# A nanobody against a Rhodoferax phosphate-binding protein

The starting design was a 119-residue nanobody directed at the phosphate ABC transporter substrate-binding protein of Rhodoferax sp. Every structure and binding outcome described here was computed rather than measured.

Target sequence: MTCMSRICIGLLTSLLALGSGHADVFVIASSDAPLQMVDIKDVQSLYMGRRRALKVGGQVQATDLPRNHPLRELFYTQLTGMSVAQVNSYWARLLFSGQSTPPITMADESNMAAYLKRTPSALGYASGPPAPSSGLKVVMVLKSASDATQGNAP

Starting binder: QVQLQESGGGLVQAGGSLRLSCAASGSISSLLLIGWYRQAPGKLRELVAAILSFAPDEYADSVKGRFTISRDNAKNTVYLQMNSLKAEDTAVYYCNAKAGYRGRLYDYWGQGTQVTVSS

Computed backbone of the complex, before any changes:
């Protein structure tokens, strides 16, 4: 008597749940950086031109990606809650009034990582954690709002 | 050092058009901004239009839809095409470039070119 059991739709339900991810953004610095732990308000102040130094580590050079880069959009959304258009307008106003300069733009993630490795006073970001022996360290993680809202692990 | 030379100003009737040019020379590879400001007598200098390295082109609300900024990289020249000119557009127009290095802002200005719109 051979009767093959029908597979339930439980696997299909699991596949549908897998489509709900947003990437975290990793704030990174040189492994040699004196920065140890930074909070979101410190990083906001650096990237929005309100400060150029931290209590620990002194002067900090913020770095950025090109204006149309998807990671840059995600970074500022997670960091400030502002759209890229709002961030760009904010910086344009400060630049036109001569009050501050925006972060230094790198050509891509690889160029940013290389700059950070040779510049312990610099701060940047990445789409994933750097390799353990890369010469970079994570100093803060900007969590995806989708992960926090759903409570599911990726 | 950056040097800026404006040209193309003059007298024009309302509704007319002018095209301003700003030729840039020197150390221009690190510019954050190049564009145009204007100053009417007795008024503060105001932004007209700018090309930004980190954002889309910016325009003052008063000129949107009438003015267009553009760049010819081969000639290192920025243009301001001004259409549907109004008496309120009468001003000295200045080319401006800004460069940033390690938090310092370096600011460069042309000598200005007069635009006069007659009614």
């Amino acid at each position: 008597m051979t009767c093959m059991s029908r597979i339930c739709i439980g696997l299909l339900t699991s596949l549908l749940a897998l489509g709900s991810g947003h990437a975290d953004v990793f704030v990174i610095a040189s492994s040699d950086a004196p920065l140890q732990m930074v909070d979101i308000k410190d990083v906001q102040s650096l990237y929005m031109g309100r400060r150029r130094a931290l209590k620990v580590g002194g002067q900090v050079q913020a770095t950025d990606l090109p204006r149309n880069h998807p990671l840059r959009e995600l970074f500022y959304t997670q960091l400030t809650g502002m759209s890229v258009a709002q961030v760009n307008s904010y910086w344009a106003r400060l630049l036109f009034s001569g009050q501050s300069t925006p972060p230094i733009t790198m050509a891509d993630e690889s160029n940013m990582a290389a700059y950070l490795k040779r510049t312990p006073s610099a701060l940047g970001y990445a789409s994933g954690p750097p390799a353990p022996s890369s010469g970079l360290k994570v100093v803060m993680v900007l969590k995806s709002a989708s992960d926090a809202t759903q409570g599911n692990a990726p | 050092q950056v040097q800026l030379q404006e040209s193309g100003g003059g007298l024009v009737q309302a509704g007319g058009s002018l095209r301003l040019s700003c030729a840039a020379s020197g150390s221009i590879s690190s510019l954050l901004l190049i564009g145009w400001y204007r100053q009417a007598p007795g008024k503060l200098r105001e932004l007209v239009a700018a090309i930004l390295s980190f954002a889309p082109d910016e325009y003052a609300d008063s000129v949107k839809g009438r003015f267009t900024i553009s760049r010819d990289n081969a000639k290192n020249t920025v243009y301001l095409q001004m259409n549907s000119l109004k008496a309120e557009d009468t001003a000295v127009y200045y080319c401006n470039a800004k460069a940033g290095y390690r938090g310092r802002l370096y600011d460069y200005w042309g000598q200005g070119t007069q635009v006069t719109v007659s009614s």

Numbering runs sequentially along each chain, without an antibody scheme.

The binder sat against a helical, largely nonpolar patch. Its L33, L47, A50 and E58 gathered around target F96, while its L32, L33, K98 and L105 met target L95. Binder F54, in CDR2, lay against target W91, A92, L95 and P102. The backbones of binder A55 and G103 hydrogen-bonded to target R67 and R52, respectively. Each mutant was made from, and compared with, the best design so far, called the template.

## L to D at position 32, L to K at position 52

These substitutions reduced predicted binding. Binder L32 had rested on target L95 and P102, and L52 had grazed the same patch. The mutant could not be placed reliably, perhaps because charged groups are costly to bury against nonpolar side chains.

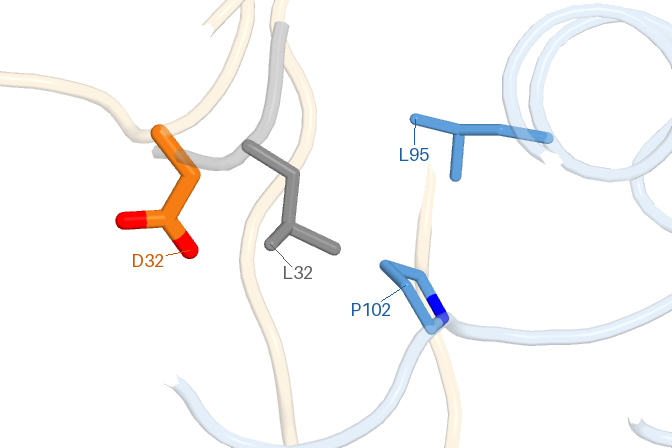
L to D at position 32, overlaid on the template's pose, with the old side chain gray, the new one orange, and target L95 and P102 blue. The close-ups each come from a single predicted structure, whose polar contacts are dashed; the text goes by what most predictions agree on, which may be fewer bonds.

## L to I at position 33, L to F at 52, F to M at 54, P to E at 56

The modelled interaction suffered. Binder L33 and F54 had covered the target helix around L95, whereas L52 and P56 were marginal contacts. No dependable arrangement emerged, and the loss could not be traced to one substitution.

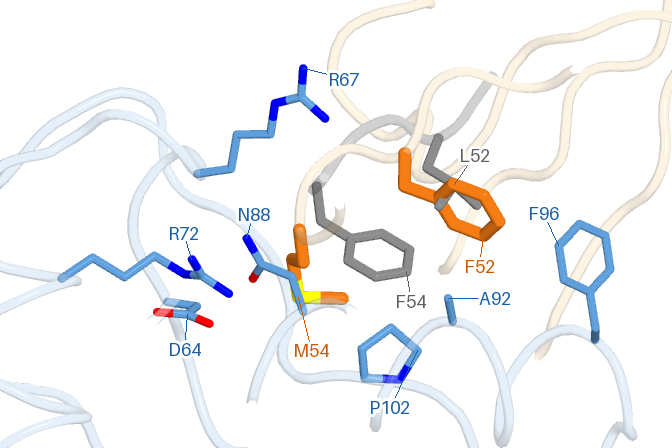
F to M at position 54 and L to F at 52, with target residues including A92, F96 and P102.

## E to Q at position 58, R to S at position 104

This mutant was predicted to engage the target less tightly than the template. Binder E58 had leaned on target F96, and R104 had only brushed target T101. The mutant's placement was uncertain, and these modest contacts did not explain why.

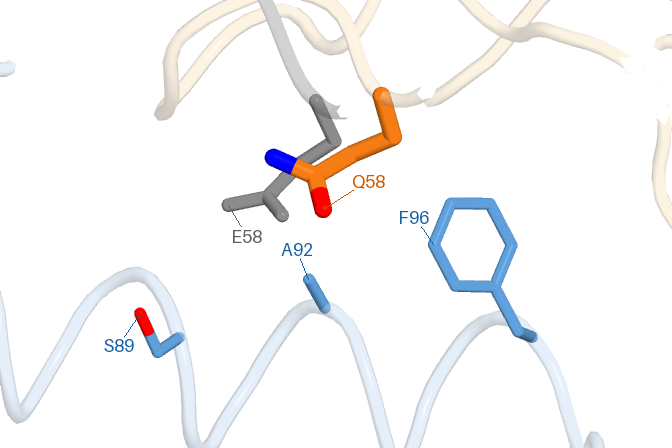
E to Q at position 58, with target S89, A92 and F96.

## E to K at position 58, G to S at position 100

In computed binding, this pair was an improvement, and the mutant became the template. Binder K58 lay against target F96 as the glutamate had, plausibly through its methylene groups. Binder S100 settled against target T101, which glycine had scarcely reached. Either the added contact or the charge reversal could have helped.

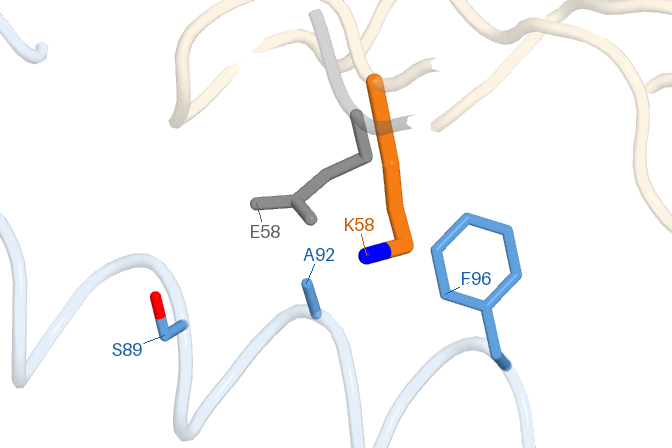
E to K at position 58, with target S89, A92 and F96.

## S to N at position 30, L to Q at 32, L to G at 33, G to L at 103

Together these substitutions greatly improved predicted binding, and all were carried forward. In CDR1, N30 gained a contact with target I104. Binder Q32 still met target L95 and P102, and added hydrogen bonds to the backbone of target P102 and P103. Proline offers a carbonyl acceptor but no backbone donor, so the glutamine amide was a natural partner.

In CDR3, L103 kept the backbone bond to target R52 and laid its new side chain across target R52, Q59, V60 and Q61. Binder G33 gave up the leucine's contacts with target L95 and F96, while binder A50 and K98 closed on F96 and binder S100 drew away from target T101. The new bonds and packing presumably outweighed the losses, although no substitution was tested alone.

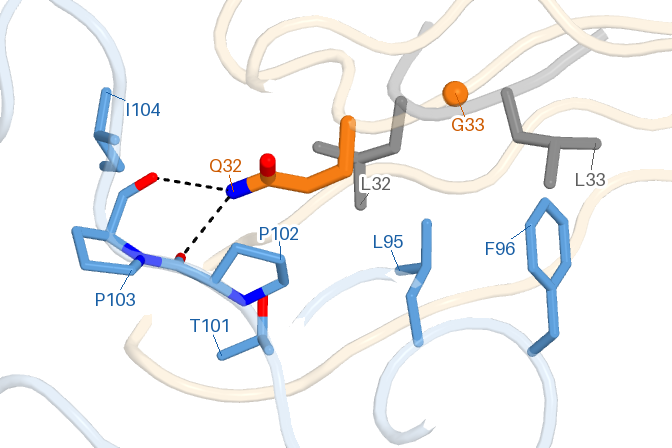
L to Q at position 32 and L to G at 33, with target L95, F96 and T101 through I104.

## L to V at position 52, S to T at position 53

The predicted interaction suffered severely. Binder L52 had by now come to rest on target F96, with S53 just reaching target T105. The mutant found no well-defined position. Valine may have been too short, or the adjacent β-branched residues may have strained CDR2.

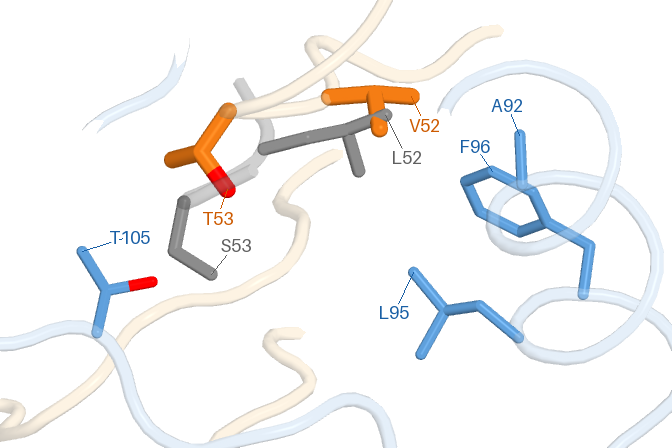
L to V at position 52 and S to T at 53, with target A92, L95, F96 and T105.

## Y to E at position 106

The binder bearing E106 was expected to hold the target less tightly than the template. Neither side chain made a lasting target contact, so the interface offered no direct explanation.

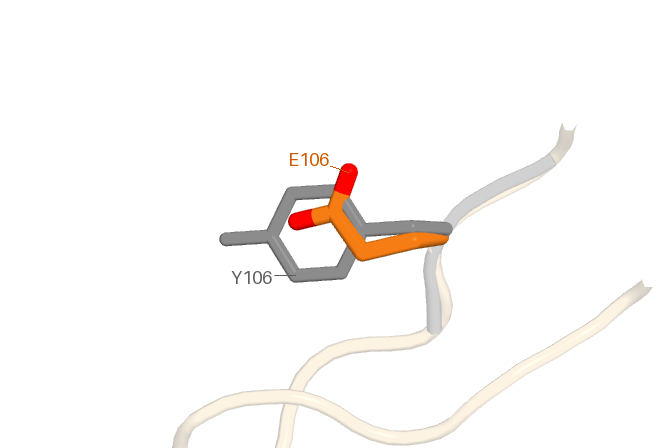
Y to E at position 106, with no target residue near enough to draw.

## A to I at position 99

For modelled binding, I99 was a step forward, and it joined the template. Like alanine, it had no persistent contact with the target. The larger side chain may have steadied CDR3, but the contacts did not establish a cause.

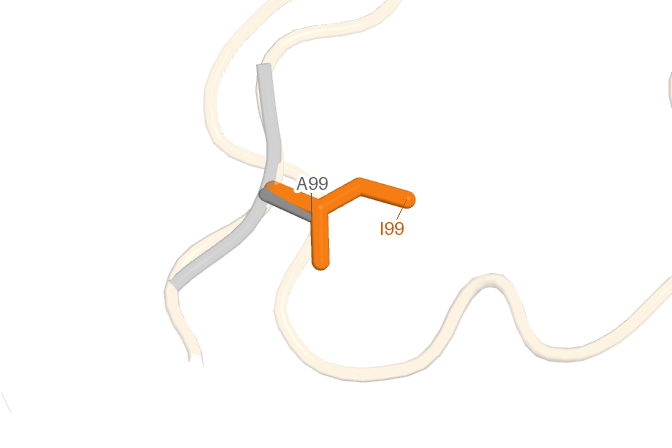
A to I at position 99, with no target residue near enough to draw.

## S to Q at position 53, K to L at 58, S to Y at 100, L to F at 103

This set sharply reduced predicted binding. In the template, binder S100 hydrogen-bonded to target T101, L103 fitted against target R52 and Q59 through Q61, K58 met target F96, and S53 was peripheral. The mutant gave no trustworthy complex. Crowding by the new aromatic rings in CDR3 was one possible cause.

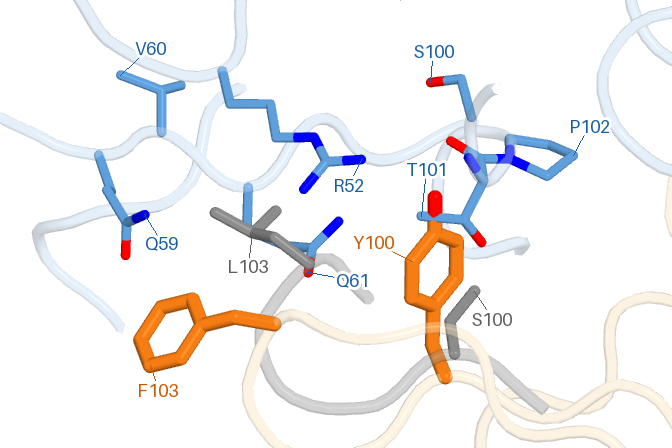
L to F at position 103 and S to Y at 100, overlaid on the template's pose, with target residues including R52, V60 and T101.

## F to I at position 54

The computed interaction suffered heavily from this single substitution. Binder F54 had nestled among target W91, A92, L95 and P102, with its backbone bonded to target R72. With isoleucine the binder had no clear seat, which suggested that the site needed a broad, flat ring as well as hydrophobicity.

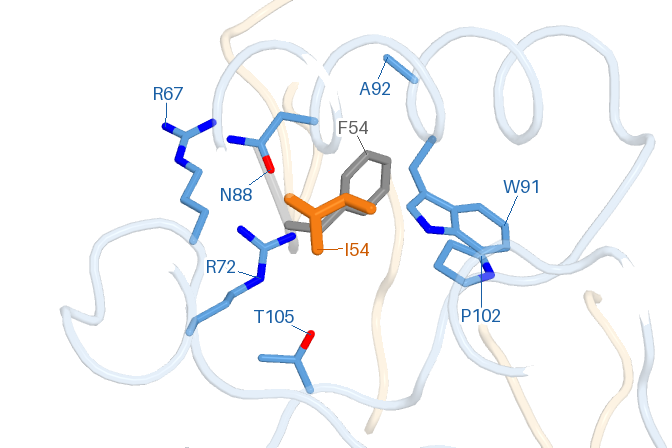
F to I at position 54, with target residues including R72, W91, A92 and P102.

## Q to S at position 32, K to E at 58, I to A at 99, L to N at 103

This mutant was predicted to bind far less tightly than the template. Binder S32 touched target L95 and P102 but lacked glutamine's bonds to the target backbone. Binder N103 still met target R52 and formed hydrogen bonds with target V60 and Q61, yet lost the bond to R52 and leucine's broader packing.

The other substitutions restored starting residues, with E58 still on target F96 and A99 out of contact. Elsewhere, binder N30, P56 and L105 lost their packing against target I104, R67 and T101, respectively, while the A55 backbone bonded to target R67. The new polar contacts apparently could not repay the combined losses.

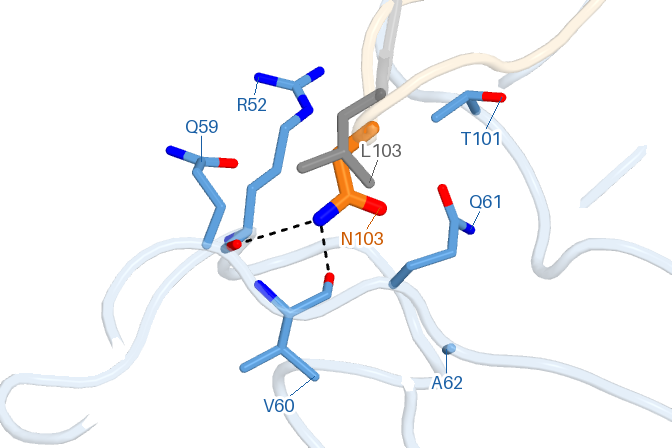
L to N at position 103, with target R52, Q59 through A62, and T101.

## Y to E at position 106, with I99 present

In predicted binding, E106 was again a step backward. The position remained out of steady contact with the target, so the tyrosine may have mattered indirectly, perhaps by supporting CDR3.

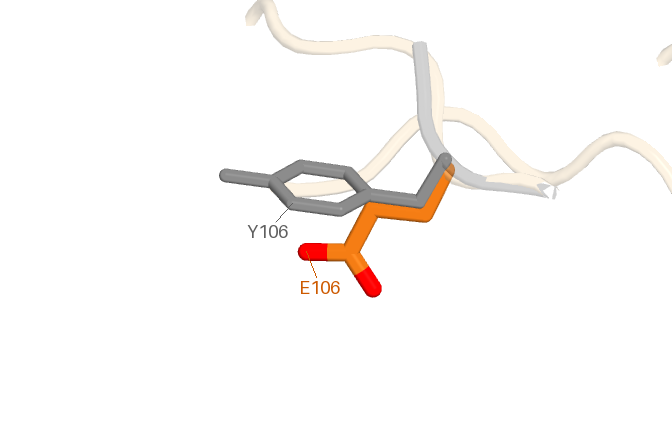
Y to E at position 106, with no target residue within drawing range.

## S to D at position 29

This substitution did essentially nothing to modelled binding, and the template kept S29. Neither residue engaged the target consistently, which probably explained why the added charge was tolerated.

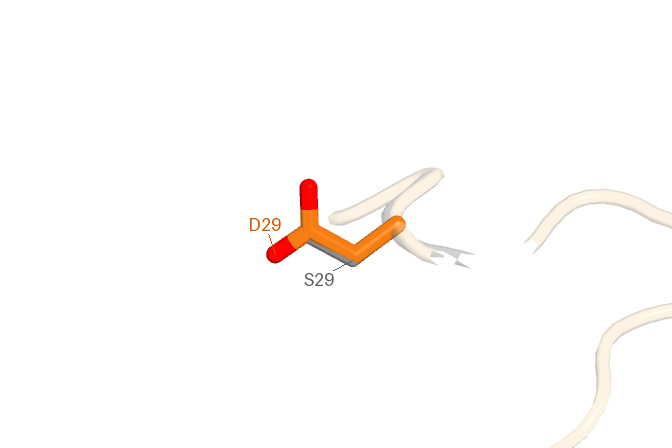
S to D at position 29, with no target residue within drawing range.

## F to L at position 54

The predicted interaction deteriorated greatly. Replacing the ring that had lain against target W91 and its neighbours left the binding orientation unresolved. Since leucine fared as isoleucine had, β-branching alone could not account for the loss, and the missing ring was the likelier cause.

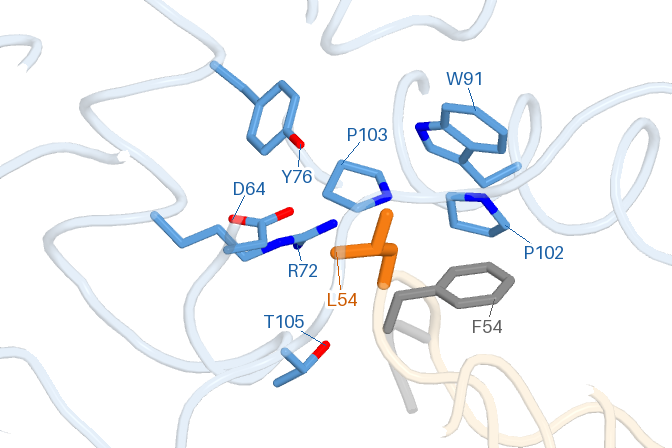
F to L at position 54, with target residues including R72, Y76, W91 and P102.

## A to N at position 55, L to D at position 103

The binder bearing N55 and D103 was computed to engage the target much less tightly than the template. Binder A55 had sat against target N88, and L103 had covered the surface around target V60. No convincing complex formed in the model. Aspartate might have paired with target R52, but any attraction seemed insufficient to offset lost packing or extra bulk at position 55.

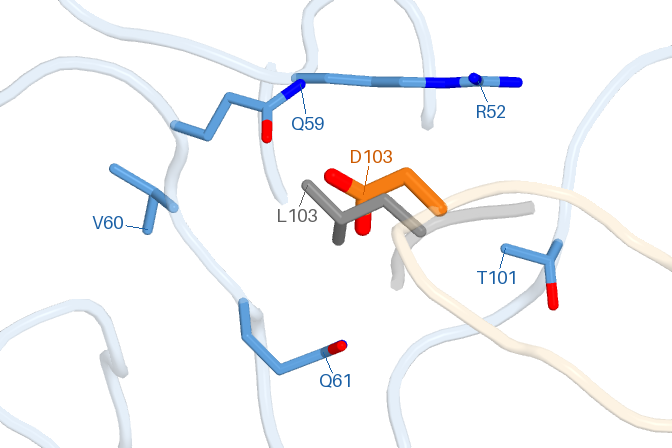
L to D at position 103, overlaid on the template's pose, with target R52, Q59 through Q61, and T101.

## F to H at position 54, P to G at position 56

For predicted binding, this pair was a large step backward. Binder F54 had occupied the site beside target W91, and P56 had rested on target R67. The mutant could not be positioned with confidence. Histidine's ring is smaller and more polar, and glycine loosens a backbone that proline restrains, so either could have contributed.

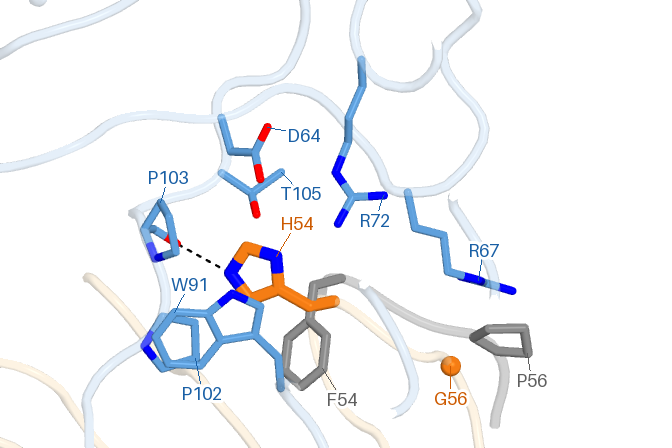
F to H at position 54 and P to G at 56, with target residues including R67, R72, W91 and P102.

## N to I at position 30, A to D at 50, L to F at 52, F to N at 54

These substitutions strongly reduced expected binding. Binder N30 had touched target I104, A50 and L52 had met target F96, and F54 had lain beside target W91. The mutant had no credible placement. A charge next to target F96 and the loss of the position 54 ring were plausible, though inseparable, causes.

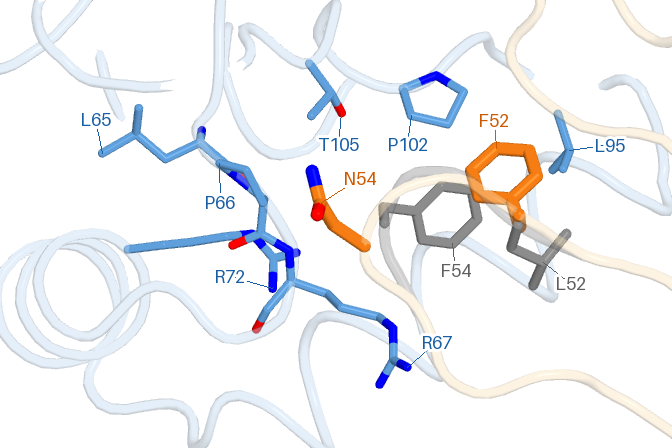
F to N at position 54 and L to F at 52, overlaid on the template's pose, with target residues including R67, R72, L95 and P102.

## The final design and the target's preferences

The best design was the template established by A to I at position 99. It carried N30, Q32, G33, K58, I99, S100 and L103, had a confidently modelled interface, and was predicted to bind far better than the start.

Final binder: QVQLQESGGGLVQAGGSLRLSCAASGSISNLQGIGWYRQAPGKLRELVAAILSFAPDKYADSVKGRFTISRDNAKNTVYLQMNSLKAEDTAVYYCNAKISYRLRLYDYWGQGTQVTVSS

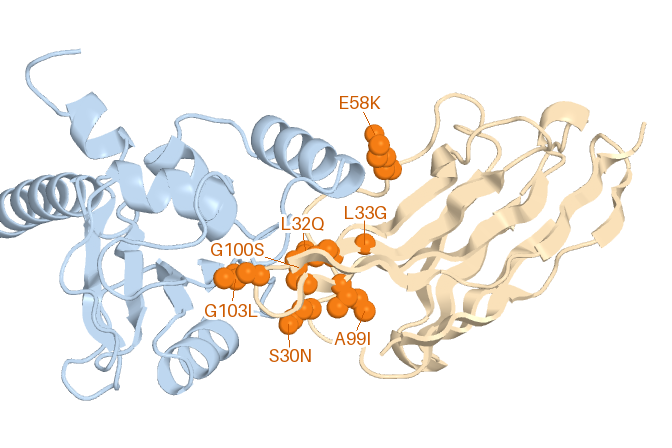
The final complex, with the target pale blue, the binder pale orange, and side chains that differ from the start as orange spheres.

The predictions favored phenylalanine at binder position 54, against target W91, A92, L95 and P102. They also favored a hydrocarbon surround for target F96, supplied by binder L47, A50 and L52 and probably the stems of K58 and K98. Around this core, the preferred combination had glutamine at 32 to reach the target backbone, leucine at 103 to cover target R52 and Q59 through Q61, asparagine at 30 beside target I104, and a small hydroxyl side chain at 100 for target T101. These last preferences came only from grouped substitutions. Outside the contact surface, isoleucine at 99 and tyrosine at 106 were preferred.

The models argued against aliphatic replacements for F54 and glutamate at 106. Less directly, they disfavored charges at 32, 50 or 52, other replacements for L52, and polar or aromatic side chains in place of L103.